A leucine juts from a helix of our target, the UPF0102 protein CG439_1401 from Methylococcales, with arginines close by. Our nanobody sits over it and reaches across to a neighbouring strand.

Here is the target: MLFSTLKTKAAHLLRGESAEQQAHEFLLKKGLKPIARNFRCKQGELDLIMTDKQTLVIVEVRFRQTDKYGSAAESVTRSKQLRIIAATQVYLSTQKLNTPIRFDVVALSGNGKVDWIQNAF

And here is the starting design: QVQLQESGGGLVQAGGSLRLSCAASGYTSNINYMGWYRQAPGKEREFVAAIKRDGSTLYADSVKGRFTISRDNAKNTVYLQMNSLKPEDTAVYYCAAIRKGGVAYLYWGQGTQVTVSS

Predicted starting complex, target first:
Amino acid sequence: MLFSTLKTKAAHLLRGESAEQQAHEFLLKKGLKPIARNFRCKQGELDLIMTDKQTLVIVEVRFRQTDKYGSAAESVTRSKQLRIIAATQVYLSTQKLNTPIRFDVVALSGNGKVDWIQNAF
Amino acid sequence: QVQLQESGGGLVQAGGSLRLSCAASGYTSNINYMGWYRQAPGKEREFVAAIKRDGSTLYADSVKGRFTISRDNAKNTVYLQMNSLKPEDTAVYYCAAIRKGGVAYLYWGQGTQVTVSS
Repeated sequence: MLFSTLKTKAAHLLRGESAEQQAHEFLLKKGLKPIARNFRCKQGELDLIMTDKQTLVIVEVRFRQTDKYGSAAESVTRSKQLRIIAATQVYLSTQKLNTPIRFDVVALSGNGKVDWIQNAF
Repeated sequence: QVQLQESGGGLVQAGGSLRLSCAASGYTSNINYMGWYRQAPGKEREFVAAIKRDGSTLYADSVKGRFTISRDNAKNTVYLQMNSLKPEDTAVYYCAAIRKGGVAYLYWGQGTQVTVSS
């Protein structure tokens, strides 16, 4: 049990398993449903697009090797927020969706800590 | 509900200027974001410029230095000053807004035509 747990943590670190994949799996366990990943347009990329009941959830995934640099949620700059919003509007224009929207941040630390900030911006 | 009404479009010669306006009406509290998008025939809608209530702005690379976005928060109105217009700026320009009072709601205007002739 302990050796298996340590091996699993080491495998994440050694393989560099993507923060996006880890965030996706975390949110699935929280009951969110997947819609799309890595939507790209001229203004930027939407990491995860999911639903939480009737709400479309746009998730920005952040990774830091340590949590010593403060909250990863606070590192989403005003410029990045605008790029995410702009990309979301482009995405929605192609889907003809008229749903409430939420912008979340999932921040992962190198030690496996997950911070989920709903309605981050 | 929020209604967005664009105005100021028209025909202009290359090198000229236009000023677009978009007024929001209805439930206009908490409009955090306003912006401009454009769509040429047969192309996808593309981002032009955006401004948040706090004054922060973002521009598409193709319009930087030529277009200036501004807003009047008291009137819930956004403006797009378009200078040094080029034929490739020809499109229908759409106003967009996000109202956030918890979750966010997205609104589009009906669009205004801008035509730039050589």

Every structure and outcome you meet here is computed, and none is measured. Numbering runs sequentially along each chain, with no antibody scheme.

That leucine is the target's L82. The binder's CDR1 and CDR2 gather around it, while CDR3 pairs its backbone with the target's I101. All mutations are in the binder.

## Candidate 1: K52L

The predicted consequence of K52L, in CDR2, is strengthened binding. The lysine rests on the target's L82 and hydrogen-bonds to its Q81. Leucine gives up that bond, keeps L82 and adds the target's R78, while a framework salt bridge is lost. A nonpolar side chain plausibly suits L82 and the arginine's hydrocarbon stem. We carry K52L forward.

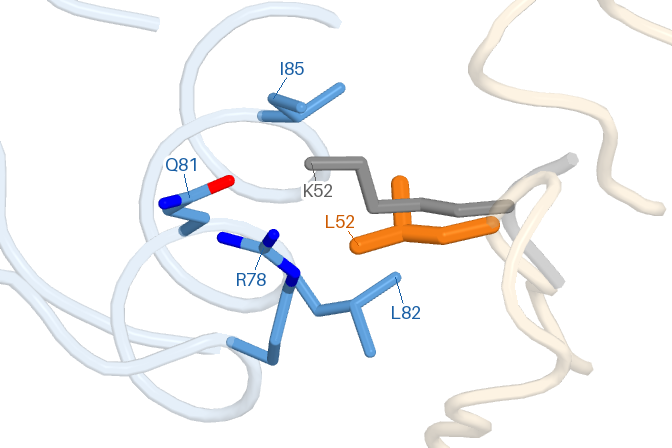
Here is K52L, with the old side chain gray, the new one orange, and target residues R78, Q81, L82 and I85 blue. These views use one predicted model apiece and draw its polar contacts as dashes; the discussion ignores those that don't recur across predictions.

## Candidate 2: L52I

Swapping in L52I is expected to leave the nanobody a far weaker binder. Leucine lies against the target's R78 and L82, but with isoleucine the complex cannot be placed reliably, so we have no new contacts to read.

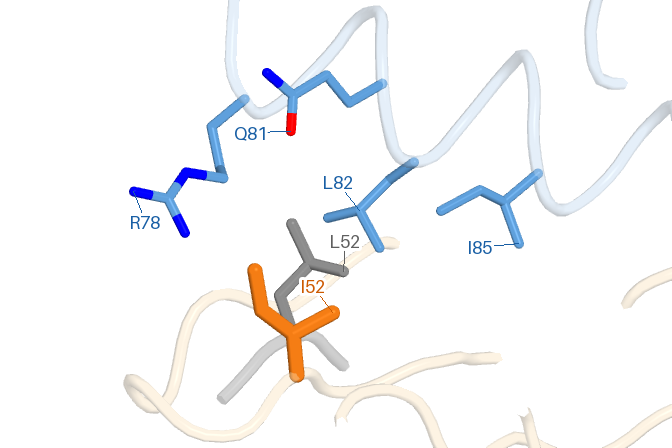
L52I appears beside target residues R78, Q81, L82 and I85.

## Candidate 3: Y105L

The Y105L variant, set against the best design so far, is a far weaker binder in the model. This CDR3 tyrosine lies on the target's P100, and aromatic rings often pair well with proline. Losing the ring may be the cost, though no dependable structure emerges to show it.

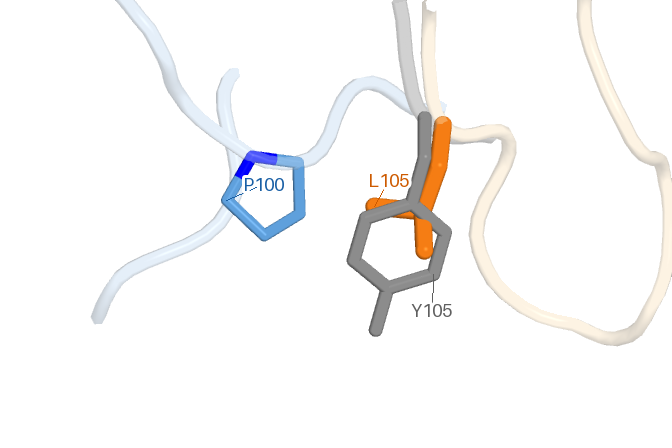
Y105L is shown with the target's P100.

## Candidate 4: I51V, L52M and V103Q

Together, I51V, L52M and V103Q weaken predicted binding. Position 51 still only grazes the target's L82, and position 103 stays on its P100. Methionine keeps L82 but trades the target's R78 for Q81. Elsewhere, the binder's K100 loses its hydrogen bond to the target's F121. We cannot blame any single mutation.

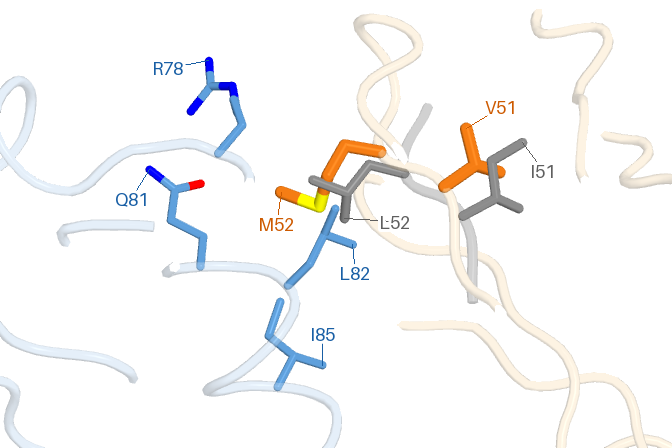
L52M and I51V are drawn with target residues R78, Q81, L82 and I85.

## Candidate 5: L106F

Swapping in L106F is predicted to make a far stronger binder. The CDR3 leucine meets the target's Q89 and L92. Phenylalanine keeps these and reaches the target's I85, T88 and I101. The ring seems to fill a largely nonpolar space between helix and strand, outweighing the hydrogen bonds lost elsewhere in CDR3. We keep L106F.

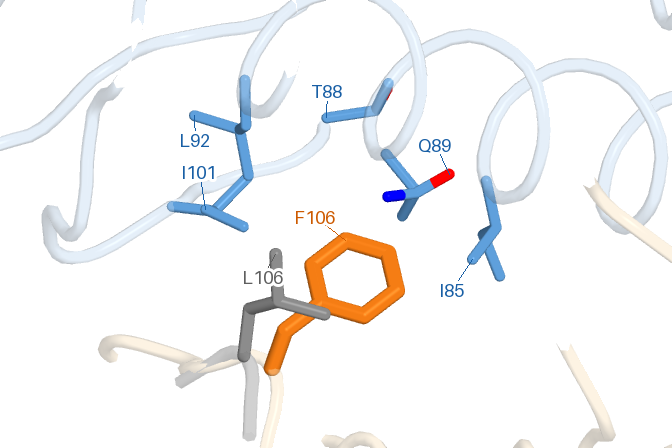
L106F sits among target residues I85, T88, Q89, L92 and I101.

## Candidate 6: A50P, L52I and F106Y

The variant with A50P, L52I and F106Y is computed to bind far more weakly than the best design so far. Proline settles onto the target's L82, and isoleucine loses its hold on the target's R78. Tyrosine exchanges packing against the target's I85 for a hydrogen bond to its backbone. L52I is a suspect, having already fared badly alone, but the effects are entangled.

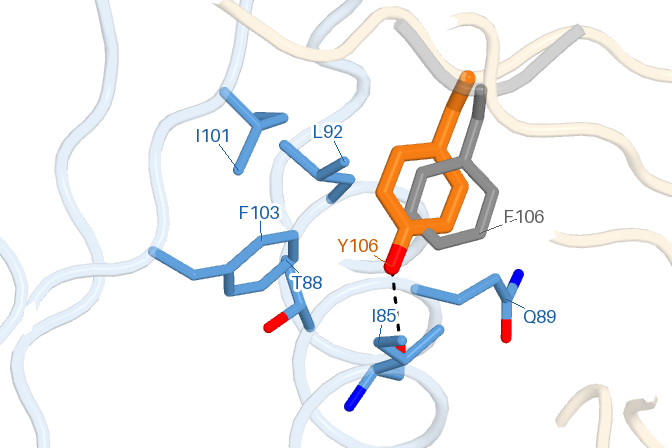
F106Y is shown with target residues I85, T88, Q89, L92, I101 and F103.

## Candidate 7: L58F

The modelled consequence of L58F is greatly weakened binding. This CDR2 leucine rests on the target's L82 and R83. Phenylalanine leaves R83 for the target's R78, and the binder's L52, D54 and S56 each lose some packing. Despite new hydrogen bonds, the ring appears to disturb its neighbours.

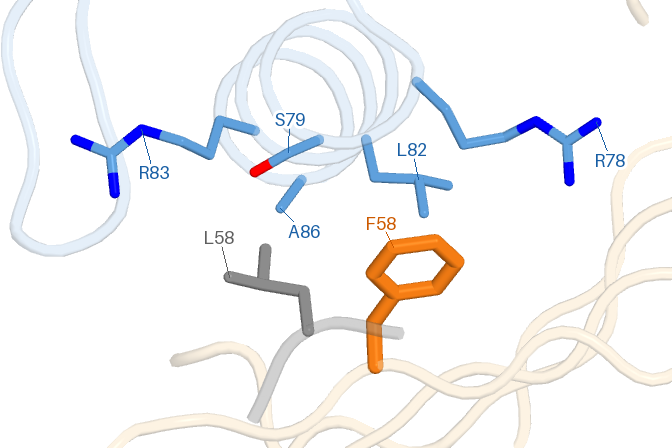
L58F appears with target residues R78, S79, L82, R83 and A86.

## Candidate 8: L52I

Swapping in L52I, now alongside F106, again leaves a far weaker predicted binder. Isoleucine meets the target's R78 and L82 just as leucine does, although the binder's D54 no longer lies against R78. The contacts explain little; perhaps branching next to the backbone fits poorly here.

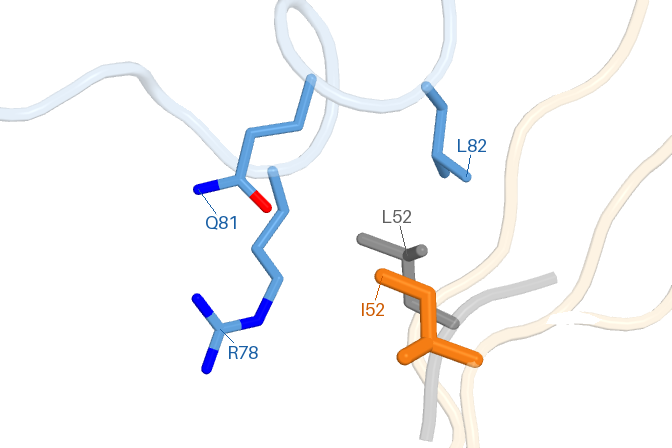
L52I is drawn beside target residues R78, Q81 and L82.

## Candidate 9: S56G

The S56G variant, set against the best design so far, is predicted to be a weaker binder. This CDR2 serine leans on the target's R78, which glycine hardly reaches. Removing the side chain probably costs that support and may loosen the loop.

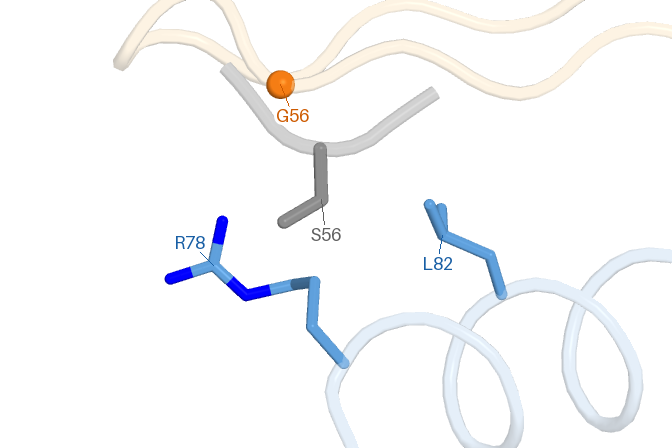
S56G is shown near target residues R78 and L82.

## Candidate 10: Y33T

With Y33T, computed binding weakens sharply. The CDR1 tyrosine covers the target's L82 and I85, whereas threonine only brushes them. It is presumably too short to bury this nonpolar patch, and hydrogen bonds gained elsewhere do not compensate.

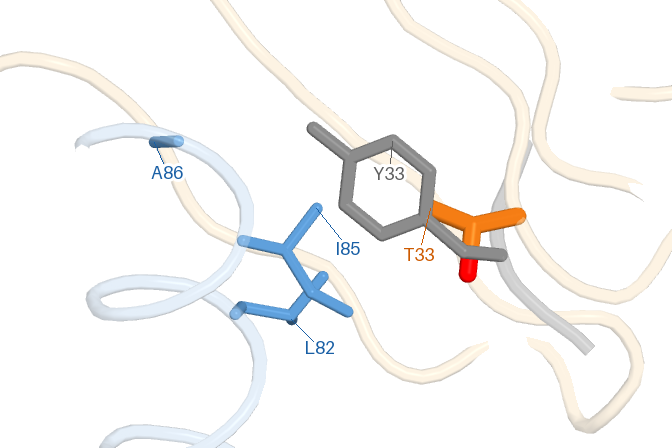
Y33T appears with target residues L82, I85 and A86.

## Candidate 11: L58I

Swapping in L58I is expected to leave a much weaker binder. Both isomers contact the target's L82 and R83, so the direct contacts offer no explanation. The binder's S56 does lose its packing with the target's R78, suggesting that the altered branching shifts CDR2.

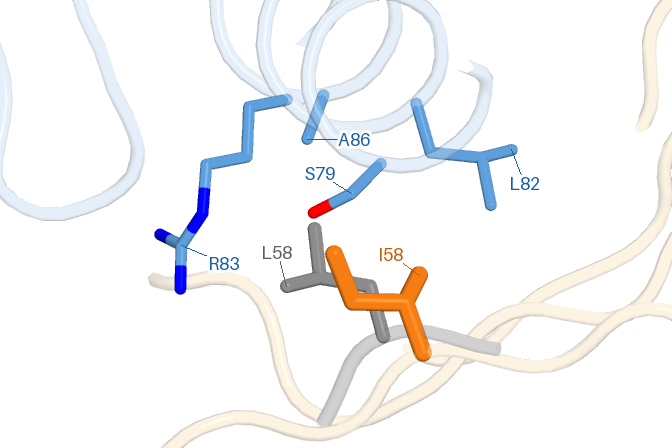
L58I is drawn with target residues S79, L82, R83 and A86.

## Candidate 12: G102L

The G102L variant is modelled as roughly equivalent to the best design so far. Like glycine, leucine at this CDR3 position only skims the target's R102 and N119, so its extra bulk apparently finds little to bury. Glycine stays.

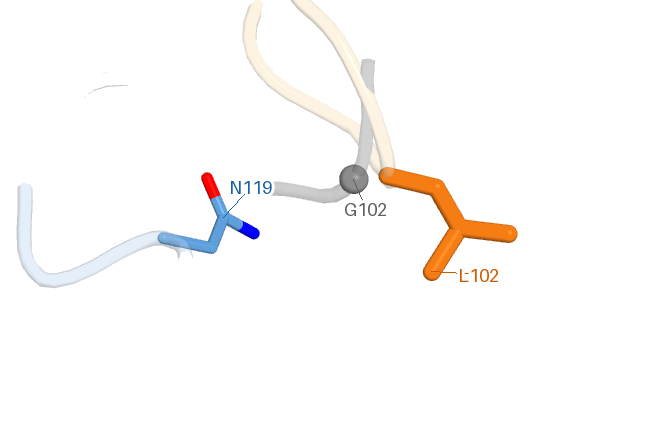
G102L is shown beside the target's N119.

## Candidate 13: L58Y

The predicted consequence of L58Y is much weaker binding. Tyrosine keeps the target's L82 but loses R83, and the binder's D54 and S56 stop packing against the target's R78. That echoes phenylalanine, and again suggests that a ring crowds the loop.

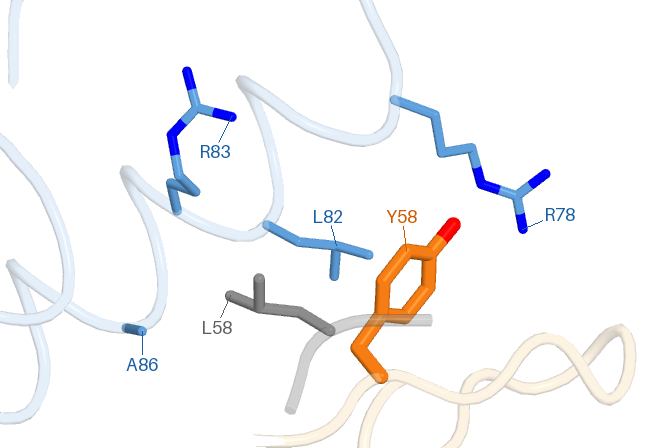
L58Y appears among target residues R78, L82, R83 and A86.

## Candidate 14: L58M

Swapping in L58M is expected to leave an about equally good binder. Methionine rests on the target's L82 and R83 as leucine does, and its flexible chain probably adapts to the same space. We stay with leucine.

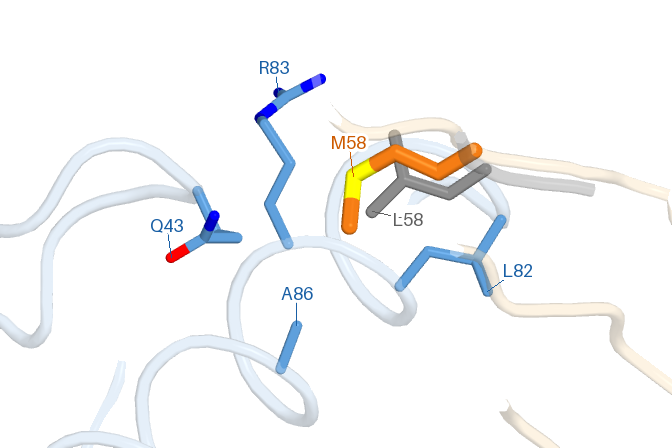
L58M is drawn with target residues Q43, L82, R83 and A86.

## Candidate 15: A104S

The A104S variant, set against the best design so far, is a stronger binder in the model. Serine preserves alanine's backbone hydrogen bond with the target's I101. Nearby in CDR3, the binder's K100 and G101 gain hydrogen bonds to the target's N119, so the benefit may come indirectly, through loop shape. We carry A104S forward.

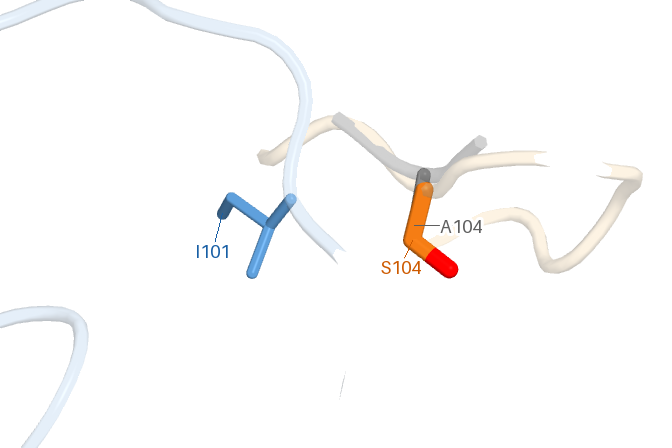
A104S is shown with the target's I101.

## Candidate 16: Y105H

With Y105H, predicted binding is essentially preserved. Histidine lies on the target's P100 as tyrosine does. Recall how leucine fared here: a flat ring seems to be what matters. Tyrosine stays.

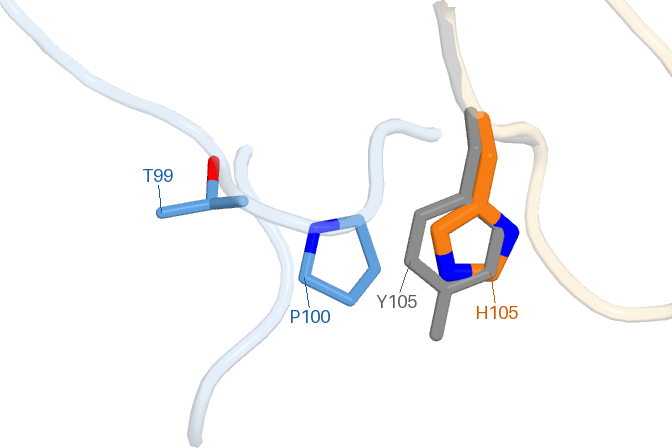
Y105H appears beside target residues T99 and P100.

## Candidate 17: S56T, L58G and I98L

Swapping in S56T, L58G and I98L is predicted to give a stronger binder. Threonine holds the target's R78 and adds S79. Glycine gives up the target's R83 and nearly all contact with L82, which the binder's A50 now meets. In CDR3, leucine at 98 extends from the target's I85 to its I101 and F103. The new packing may outweigh the losses, but no mutation can take sole credit. We keep all three.

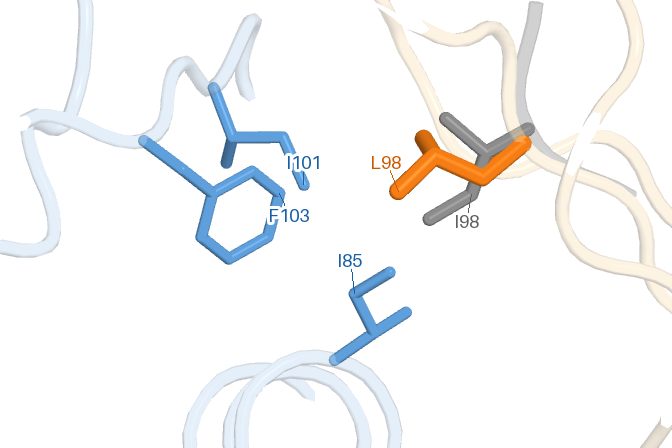
I98L is drawn with target residues I85, I101 and F103.

## What this target wants

The overall best design carries K52L, S56T, L58G, I98L, A104S and L106F. It is predicted to bind far more strongly than the starting design, with a confidently modelled interface.

Here is its sequence: QVQLQESGGGLVQAGGSLRLSCAASGYTSNINYMGWYRQAPGKEREFVAAILRDGTTGYADSVKGRFTISRDNAKNTVYLQMNSLKPEDTAVYYCAALRKGGVSYFYWGQGTQVTVSS

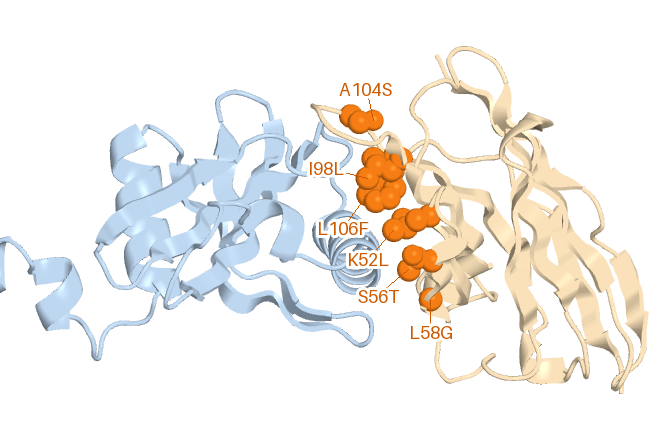
The whole final complex shows the target in pale blue, the binder in pale orange, and side chains that differ from the start as orange spheres.

So what do the predictions favor? Above all, they favor nonpolar packing between the target's helix and strand. Binder position 106 wants phenylalanine against the target's I85, Q89, L92 and I101, and leucine at 98 joins it, though that is tested only in combination. Along CDR3, they favor serine at 104, its backbone paired with the target's I101, and a flat ring at 105 over the target's P100.

On the helix, they favor the binder's tyrosine at 33 against the target's I85, and leucine at 52 against its R78 and L82. The binder's D54 forms a salt bridge with that arginine, with serine or threonine at 56 alongside. Position 58 accepts leucine or methionine, or glycine with its companion mutations.

The predictions discourage isoleucine at 52 or 58, aromatic rings at 58, threonine at 33, glycine at 56 and leucine at 105. On this surface, a side chain's shape appears to matter as much as its hydrophobicity.